# Fitting a Nanobody to an Acidic, Greasy Helical Surface

How does one protein hold a surface that mixes bare hydrophobic side chains with acidic and basic ones? Greasy patches reward close packing, while charges demand partners of opposite sign, and here the two kinds lie side by side. A binder must satisfy both at once.

The target is the UPF0122 protein DWX20_04690 from Erysipelotrichaceae, and the chain shown may be only one of its domains. The binder is a nanobody, a single antibody domain that makes contact mostly through three loops, CDR1 to CDR3. Nobody has measured binding here: every structure and every effect described below is computed by a prediction model.

Target sequence: MQSKLYYNSLLDFYEKLLTQKQQEICNFYFRDDLSLQEISELVSTSRAAIHDTIKRCRIELDSYEEKLCMHASYTKRCKLYDKIRKVGSAKVVKLIDQCLDTEID

Starting nanobody: EVQLVESGGGLVQAGGSLGLSCSASGLSSNKYAAGWYRQAPGKQREFVARIDSEGRTAYADTVKGRFTISRDNAKNTVYLQMNSLKPEDTAVYYCSSYAKFLGSYWGQGTLVTVSS

This is the structural model for those sequences.
């Protein structure tokens, strides 16, 4: 079972591949940590429908990560960036920081 | 590092108004979503309002029409204007933020007390 924090991380890469309705519900659930009851009140949709939407979103996010590996690859690159920062010259460190900036945009 | 600092809390009479501010540092001004939550003594923290990076807002039903969330990107500050205050609005109000790849952050809270 993957944590809410993990799926929050997948949303950073893949949320735009979800519908706007899915994005809204996933933001409340994974990022804002609201309960199904709280979400159902905010969007005027049954708890069962919210649960279904979250379940479907998890499956889709897992499928995207299985095929594209953007989160796993980013995690590996960040570890290498950290290692380079510790041994690199100031000029090299500036270039690594620029690389990281391109990943965030 | 990311820091969120709330201000503007205080004592106000029922029916009055109060404006809260949340000053953000360590975040690029238009690349985060921000929100307000509140927690009354003995109660669970509850959602009040959110404003995303594109300016879209959402409100809890209990505050719709009375509270307005807004942002000033030049000052990197998020505001909560609270009008028509009720004793039920008494709580510690927390500012929150979310930015992609940085995650979520929370302020220390500011106390709002609404007296009858």
């Amino acid at each position: 079972m993957q944590s809410k924090l993990y799926y929050n991380s997948l949303l950073d890469f893949y949320e735009k591949l979800l519908t706007q309705k899915q994005q809204e519900i996933c933001n409340f659930y994974f990022r804002d940590d609201l309960s199904l009851q709280e979400i159902s009140e905010l969007v005027s949709t049954s708890r069962a429908a919210i649960h279904d939407t979250i379940k479907r979103c998890r499956i889709e996010l897992d499928s995207y990560e299985e095929k594209l590996c953007m989160h796993a690859s980013y995690t590996k690159r960040c570890k290498l960036y950290d290692k380079i920062r510790k041994v690199g010259s100031a000029k090299v460190v500036k270039l690594i920081d620029q690389c990281l900036d391109t990943e965030i945009d | 590092e990311v820091q969120l600092v709330e201000s503007g809390g205080g004592l106000v009479q029922a029916g009055g108004s109060l404006g809260l501010s949340c000053s953000a540092s360590g975040l690029s001004s238009n690349k985060y979503a921000a929100g307000w939550y509140r927690q009354a003594p003995g109660k669970q923290r509850e959602f009040v309002a959110r404003i995303d990076s594109e300016g879209r807002t959402a409100y809890a039903d209990t505050v719709k029409g009375r509270f307005t969330i807004s942002r000033d990107n030049a000052k990197n500050t998020v505001y909560l204007q609270m009008n028509s205050l009720k004793p039920e609005d008494t709580a510690v109000y927390y500012c929150s933020s979310y930015a992609k790849f940085l995650g979520s952050y929370w302020g220390q809270g500011t106390l709002v007390t609404v007296s009858s």

Residues are numbered sequentially along each chain, not by an antibody scheme. In the starting model, the binder's CDR3 lies against the target's Asp12 and its neighbors. There, Tyr98 contacts Asp12 and Arg31, Lys100 pairs with Glu15, and Phe101 packs among Asp12, Phe13, Tyr74 and Ile104. CDR2 supplies Arg50, which pairs with Asp32 and packs on Phe28, and Ala58, which also touches Phe28. Lys31 in CDR1 pairs with Asp105. This design is the first incumbent, and each mutant is compared with the incumbent of its moment.

## Y98R

What happens when the aromatic Tyr98 of CDR3 becomes a long, positively charged arginine?

The mutant is expected to be a weaker binder, so the incumbent stays. Tyr98 packs on the target's Asp12 and Arg31 and hydrogen-bonds to both. For Arg98 the model offers no arrangement it trusts, so the new contacts cannot be read. A likely reason is that a second positive charge sits poorly beside the target's Arg31.

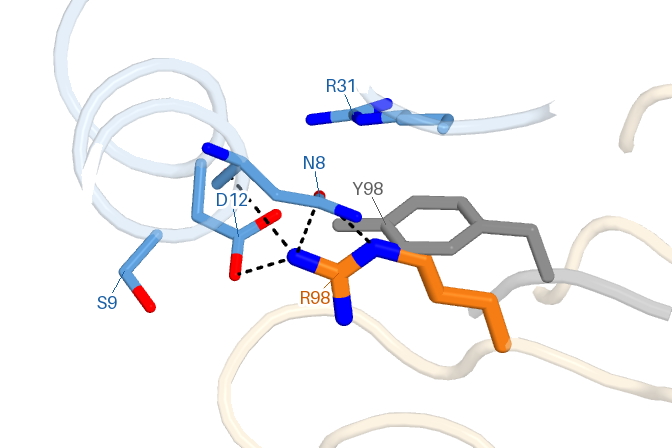
Close-up of Y98R near target residues Asn8, Ser9, Asp12 and Arg31, with the old side chain in gray, the new one in orange and the target in blue. In every panel, a dashed line is a polar contact in that particular model; the text counts only contacts that most of the models share.

## A58G/Y98D

Now two positions change: Ala58 in CDR2 shrinks to glycine, and Tyr98 becomes a short, negatively charged aspartate. How does the pair fare?

It is a much poorer predicted binder, and neither replacement is kept. Ala58 packs on the target's Phe28, and Tyr98 holds Asp12 and Arg31; the mutant has no reliable pose to set against these. Aspartate gives up the aromatic ring and may also be repelled by Asp12. The test cannot say how much the glycine adds to the loss.

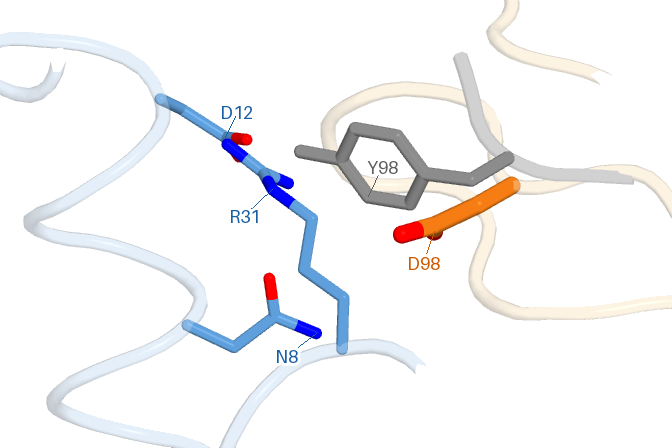
Close-up of Y98D near target residues Asn8, Asp12 and Arg31.

## Y98I/F101W

Suppose Tyr98 becomes the aliphatic isoleucine while Phe101, also in CDR3, grows into tryptophan. Does the loop still fit?

The predicted effect is strongly negative, and the incumbent is unchanged. Two anchors are disturbed together: Tyr98 at Asp12 and Arg31, and Phe101 among Asp12, Phe13, Tyr74 and Ile104. The model settles on no dependable placement for either new side chain. Isoleucine can neither hydrogen-bond nor stack as tyrosine can, and tryptophan may be too bulky, but the two effects are not separated.

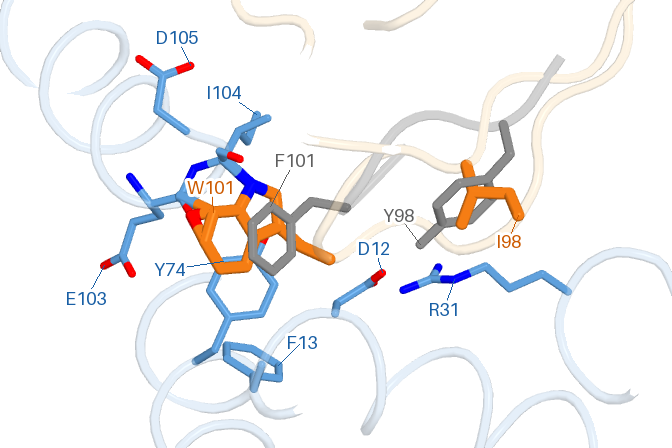
Close-up of F101W and Y98I, with target residues Asp12, Phe13, Arg31, Tyr74, Glu103, Ile104 and Asp105 drawn.

## F101Y

Here Phe101 alone gains a hydroxyl group. Is this small step toward polarity tolerated?

By the score, the mutant is inferior, and Phe101 remains. Phenylalanine packs on four target residues, Asp12, Phe13, Tyr74 and Ile104, while its backbone hydrogen-bonds to Asp12. No trustworthy pose shows what Tyr101 does instead. Perhaps the added hydroxyl finds no good polar partner, though the contacts cannot confirm it.

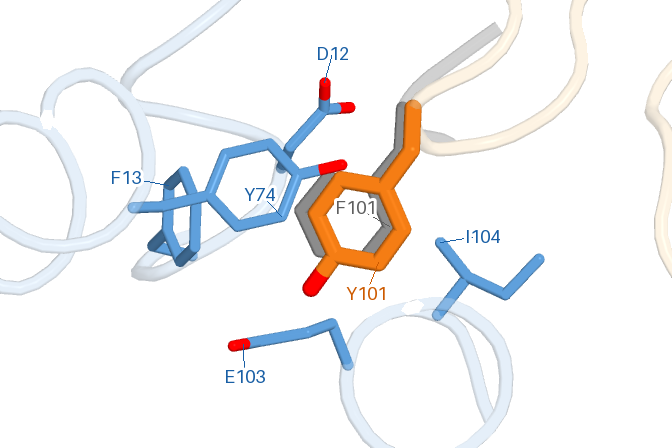
Close-up of F101Y near target residues Asp12, Phe13, Tyr74, Glu103 and Ile104.

## F101K

What if Phe101 gives way to lysine, long and flexible, with a positive charge at its tip?

This replacement is predicted to be beneficial, and Lys101 is carried forward. Its backbone keeps the hydrogen bond to the target's Asp12 and adds one to Tyr74. Its side chain still packs on Phe13 and Tyr74 and now hydrogen-bonds to the backbone of Glu103, while neighboring Leu102 packs on Ile104. There are costs: Tyr37 loses its hydrogen bond to Asp32, and Arg50 no longer packs on Phe28. The likely gain is that lysine combines a greasy stem with a polar tip that finds a partner.

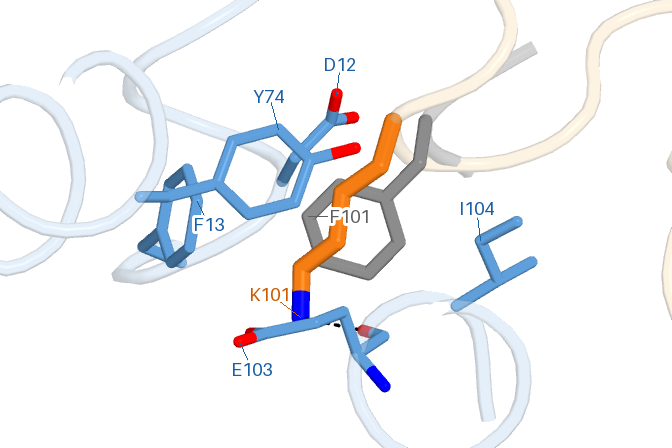
Close-up of F101K near target residues Asp12, Phe13, Tyr74, Glu103 and Ile104.

## Y59F

Tyr59 lies in CDR2. Does removing its hydroxyl matter?

The replacement is predicted to be neutral, and the incumbent keeps tyrosine. Before and after, residue 59 only grazes the target's Leu42. With so little contact at stake, a small change in polarity probably has little to act on.

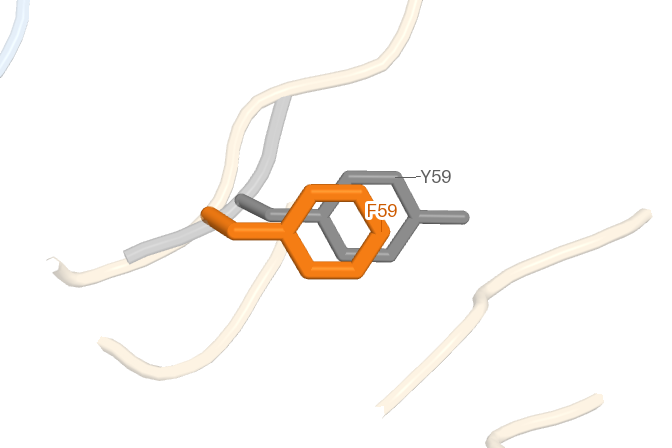
Close-up of Y59F, where no target residue is close enough to be drawn.

## R50H/K100A

Two basic side chains change together: Arg50 of CDR2 becomes histidine, and Lys100 of CDR3 is cut back to alanine. What is the price?

The pair makes a poorer predicted binder and is set aside. Arg50 has a salt bridge with the target's Asp32; His50 keeps only a hydrogen bond there, though it packs on Phe28. Lys100 has a salt bridge with Glu15, and Ala100 merely rests against Asp12. Weakened charge pairing on an acidic stretch is the plausible cause, but the share of each replacement is unknown.

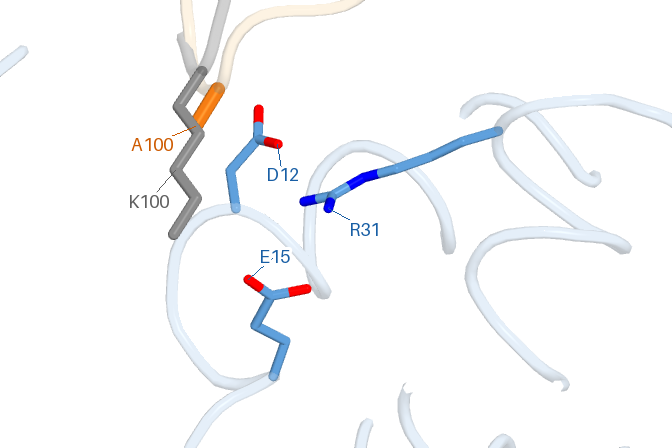
Close-up of K100A near target residues Asp12, Glu15 and Arg31.

## K31R

Lys31 in CDR1 becomes arginine, so the positive charge stays while the shape changes. Does it matter which basic residue sits here?

No real change is predicted, and lysine stays. Lys31 forms a salt bridge with the target's Asp105, whereas Arg31 of the binder only skims that residue. Losing the pairing at no visible cost suggests that this contact adds little.

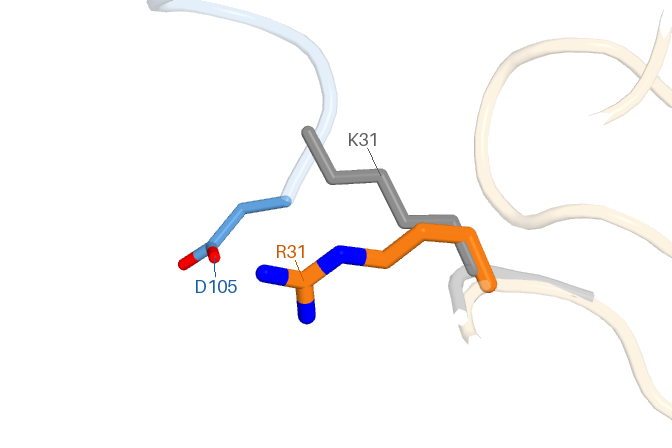
Close-up of K31R near target residue Asp105.

## R50Y/L102F

Next, Arg50 becomes tyrosine and Leu102 in CDR3 becomes phenylalanine. Can two aromatic rings replace a charge and a compact aliphatic group?

The mutant is expected to be a far weaker binder, and both replacements are dropped. The incumbent's Arg50 packs on and pairs with the target's Asp32, and its Leu102 packs on Ile104. The model has no firm view of where the new rings go. Tyrosine cannot supply arginine's charge, which may explain part of the fall; the role of Phe102 remains open.

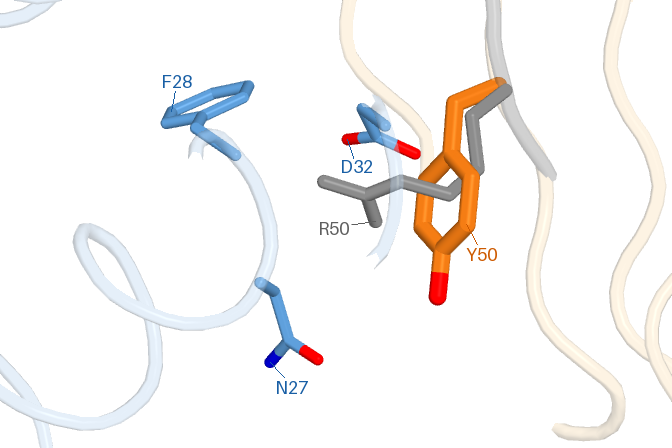
Close-up of R50Y laid onto the earlier design's pose, near target residues Asn27, Phe28 and Asp32.

## R50T/K101R

Arg50 now shortens to the uncharged threonine, while Lys101 changes to arginine. Which way does the balance tip?

The predicted effect is negative, so Arg50 and Lys101 stay. Thr50 still packs on the target's Asp32 but has no salt bridge with it. Arg101 is well occupied: its side chain hydrogen-bonds to the backbone of Asp12 and Glu103, although the binder's backbone loses its hydrogen bond to Tyr74. The missing charge pair at Asp32 is the simplest explanation, though not an isolated one.

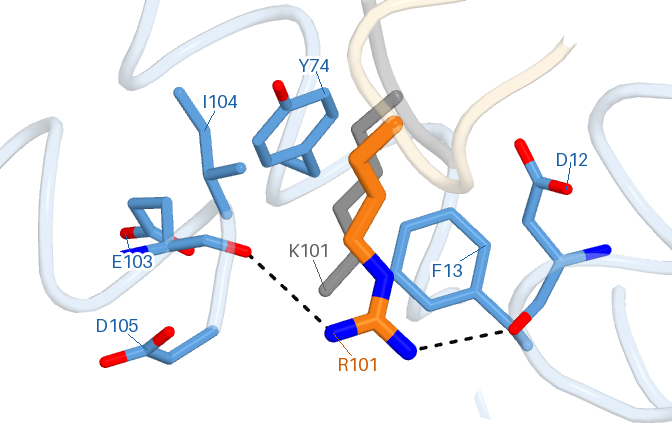
Close-up of K101R near target residues Asp12, Phe13, Tyr74, Glu103, Ile104 and Asp105.

## A33R/R50L

Consider a swap of roles. Ala33 in CDR1, which has no steady contact with the target, becomes arginine, while Arg50 becomes the greasy leucine. Does the charge work better from the other loop?

The mutant is superior by the score, and by a wide margin; both replacements are carried forward. Arg33 takes over the salt bridge with the target's Asp32 and packs on Asn27 and Arg31. Leu50 packs on Phe28, Asp32 and Leu34. Nearby, the binder's Arg45 gains a salt bridge with Asp33. The inference is that the site now gets its charge and its greasy contact from separate residues, but the two were tested only as a pair.

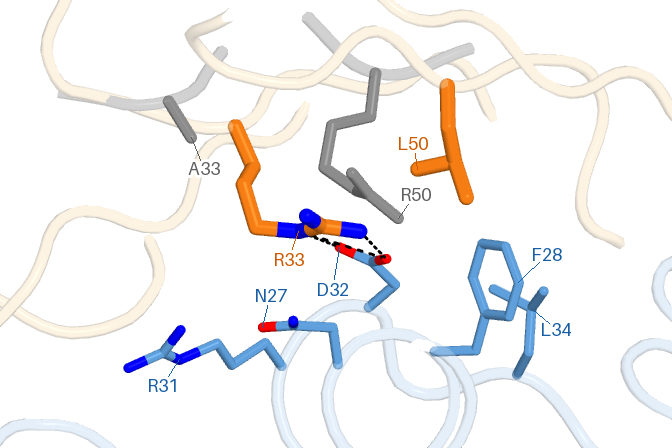
Close-up of R50L and A33R near target residues Asn27, Phe28, Arg31, Asp32 and Leu34.

## Y98F/K100R

Tyr98 loses its hydroxyl, and Lys100 becomes arginine. Does CDR3 notice?

Hardly: the pair is predicted to be neutral, and the incumbent stands. Phe98 keeps the packing on the target's Asn8 and Arg31 but loses tyrosine's hydrogen bond to Asp12. The side chain of Arg100 hydrogen-bonds to the backbone of Asp12, yet sits near the like charge of the target's Arg31. Small gains and losses may cancel.

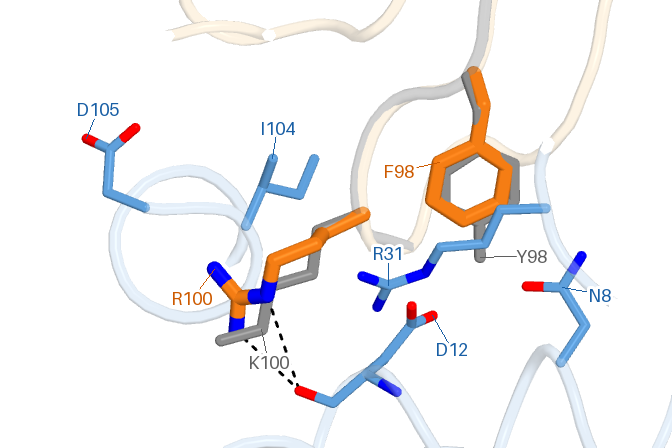
Close-up of Y98F and K100R near target residues Asn8, Asp12, Arg31, Ile104 and Asp105.

## L50E/K100Q

What if Leu50 becomes negatively charged glutamate while Lys100 becomes neutral glutamine?

This is a far poorer predicted binder, and nothing is kept. Leu50 packs on the target's Phe28, Asp32 and Leu34, and Lys100 packs on Asp12; no credible pose replaces them. A negative charge set between greasy residues and an aspartate is a probable culprit, though losing the charge at 100 may contribute.

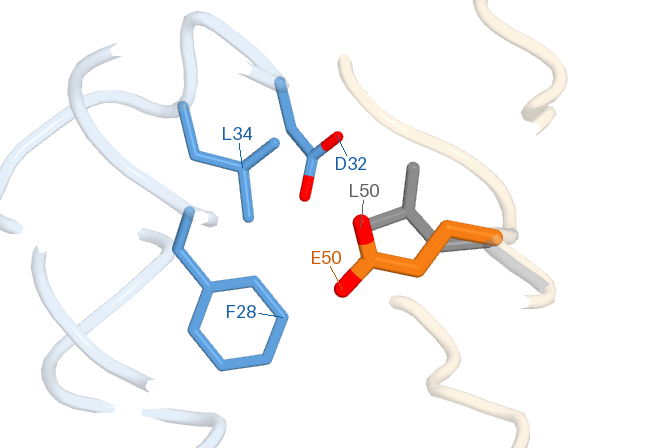
Close-up of L50E laid onto the earlier design's pose, near target residues Phe28, Asp32 and Leu34.

## Y59L/Y98L

Two tyrosines, one in CDR2 and one in CDR3, both become leucine. Can a branched aliphatic side chain do a ring's work?

The replacements are predicted to be strongly deleterious, and both tyrosines stay. Residue 59 grazes Leu42 before and after. Leu98, however, packs only on the target's Arg31, losing Asn8 and the hydrogen bond to Asp12. Lys100 also leaves Asp12 and drifts toward Arg31, a like charge. Loss of the ring at 98 is the likelier cause, though Y59L is not tested alone.

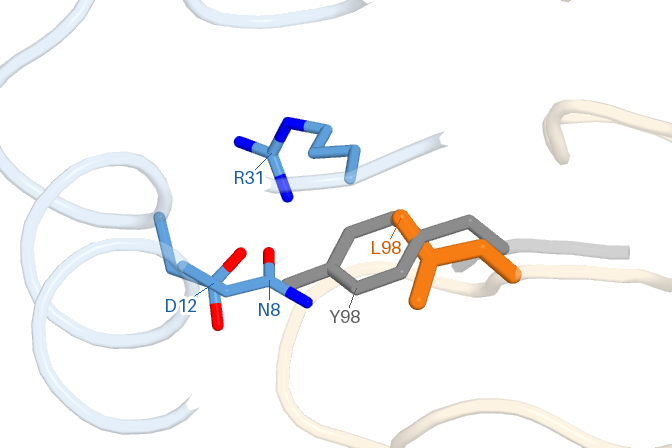
Close-up of Y98L near target residues Asn8, Asp12 and Arg31.

## A99Y/K101F

In CDR3, Ala99 becomes tyrosine while Lys101 returns to the original phenylalanine. Does the loop still need its lysine?

The score barely moves, and the incumbent keeps Ala99 and Lys101. Neither Ala99 nor Tyr99 makes steady contact. Phe101 retains the backbone hydrogen bond to Asp12 and packs on Asp12, Phe13, Tyr74 and Ile104, but it lacks lysine's hydrogen bond to the backbone of Glu103. Good packing may make up for that loss in this improved setting.

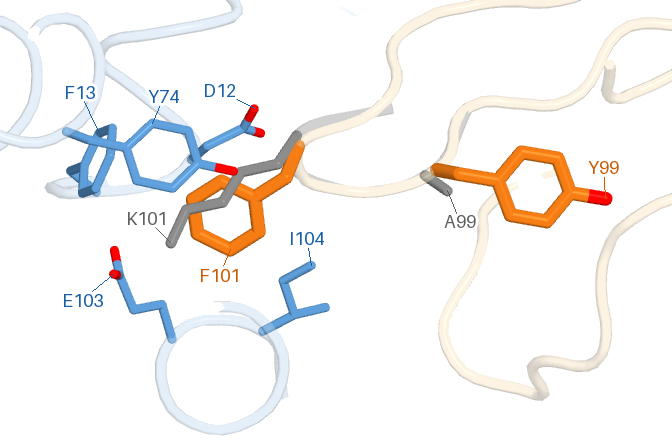
Close-up of K101F and A99Y near target residues Asp12, Phe13, Tyr74, Glu103 and Ile104.

## A58F/Y98F

Ala58 in CDR2 expands to phenylalanine, and Tyr98 again loses its hydroxyl. What does the added bulk do?

The mutant is expected to be a stronger binder, and both replacements are carried forward. Phe58 packs on the same target residues as Ala58, Phe28 and Leu42, but offers a larger greasy surface. Phe98 keeps Asn8 and Arg31 and gives up the hydrogen bond to Asp12. Since Y98F is neutral alongside K100R, the gain probably comes mainly from Phe58, though that is not proved.

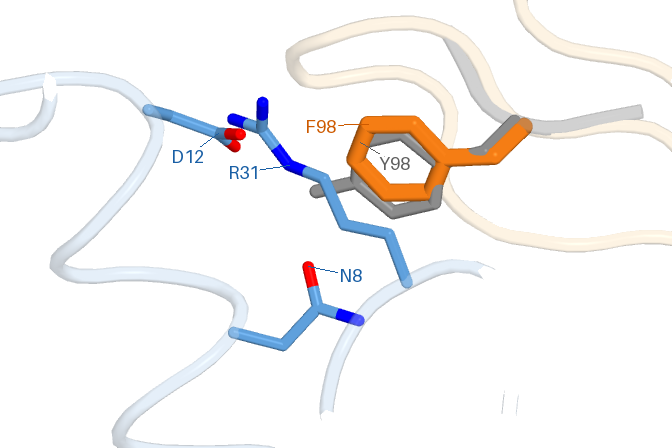
Close-up of Y98F near target residues Asn8, Asp12 and Arg31.

## A34S/K100R

Ala34 in CDR1 becomes the slightly polar serine, and Lys100 becomes arginine. Is either felt?

The outcome is essentially level, so the incumbent is retained. Residue 34 has no steady contact in either form. Arg100 trades lysine's salt bridge with the target's Glu15 for packing on Asp12 and a side-chain hydrogen bond to that residue's backbone. One useful contact seems to stand in for another.

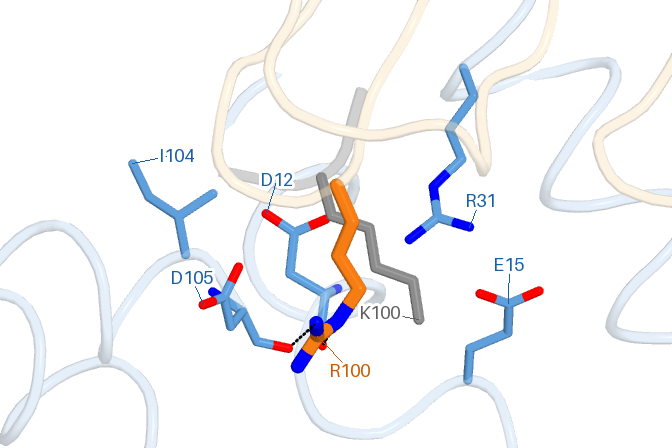
Close-up of K100R near target residues Asp12, Glu15, Arg31, Ile104 and Asp105.

## S53Y/K100R

Ser53 in CDR2 has no steady contact. Can tyrosine reach the target from there, with Arg100 tried alongside it?

The pair is predicted to make no appreciable difference, and it is not adopted. Tyr53 only brushes the target's Asn27 and Arg31. Arg100 keeps the salt bridge with Glu15 but lies near two like charges, Lys16 and Arg31. The new ring probably touches too little to help.

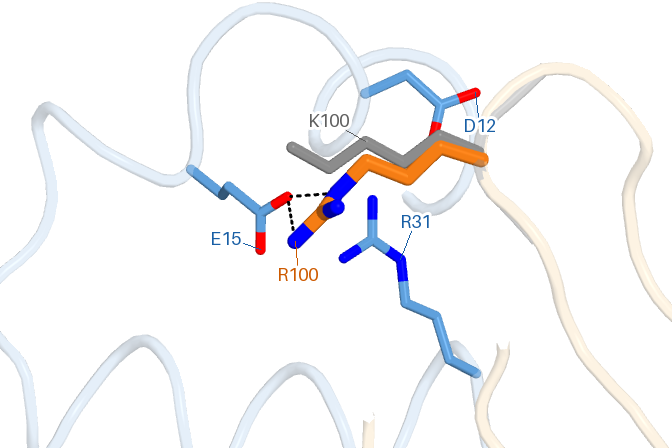
Close-up of K100R near target residues Asp12, Glu15 and Arg31.

## L50Y/K100Q

Finally, Leu50 becomes tyrosine, and Lys100 becomes glutamine. Would an aromatic ring serve at 50 now that Arg33 holds the charge?

The mutant is a much poorer predicted binder, and the incumbent survives. Leu50 packs on the target's Phe28 and Asp32, and Lys100 has its salt bridge with Glu15; the model proposes no dependable substitute for either. Tyrosine may be too large for the space leucine fills, but the lost charge at 100 could matter too.

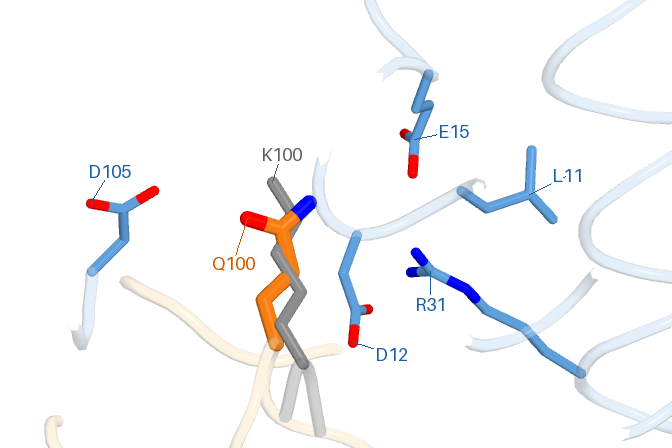
Close-up of K100Q near target residues Leu11, Asp12, Glu15, Arg31 and Asp105.

## The best design

The overall best is the incumbent that came from A58F/Y98F. It carries A33R, R50L, A58F, Y98F and F101K, and is predicted to be a far stronger binder than the starting nanobody.

Final nanobody: EVQLVESGGGLVQAGGSLGLSCSASGLSSNKYRAGWYRQAPGKQREFVALIDSEGRTFYADTVKGRFTISRDNAKNTVYLQMNSLKPEDTAVYYCSSFAKKLGSYWGQGTLVTVSS

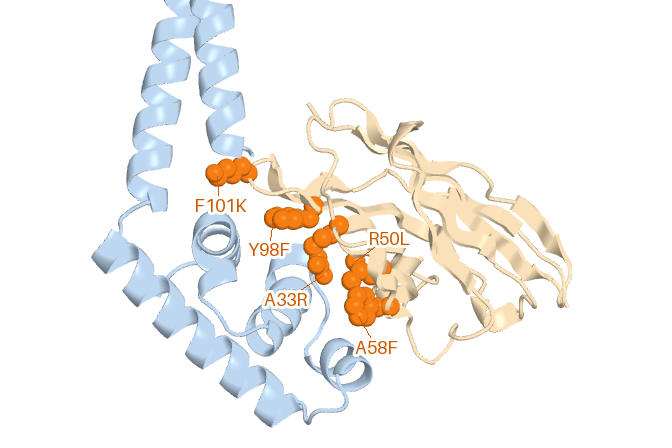
The whole final complex, with the target in pale blue, the binder in pale orange and the side chains that differ from the start as orange spheres.

## What this target wants from a binder

The predictions favor a division of labor. Around the target's Asp32, they favor a positive charge at binder position 33 together with a compact greasy side chain at 50. Arg33 and Leu50 succeed as a pair, so neither can claim the gain alone. Tyrosine at 50 falls far short in both settings tried, and glutamate does too, each time with a second change.

Position 58 appears to want a large greasy side chain against Phe28 and Leu42. Position 98 wants an aromatic ring: phenylalanine serves about as well as tyrosine, while arginine, aspartate, isoleucine and leucine all accompany losses, only arginine's being tested alone.

At 100, a positive charge near Glu15 and Asp12 looks worth keeping. Arginine is as good as lysine, while alanine and glutamine appear only in losing pairs. At 101, lysine beats phenylalanine in the original design, but that advantage fades later, when phenylalanine returns beside Tyr99; tyrosine is worse. Framework residues Tyr37, Arg45 and Phe47 complete the modelled interface and are untested.

What to avoid, then, is a negative charge near the target's aspartates, bulk at 50, and the loss of the ring at 98. Positions 31, 34, 53 and 59 seem to offer little, at least for the changes tried.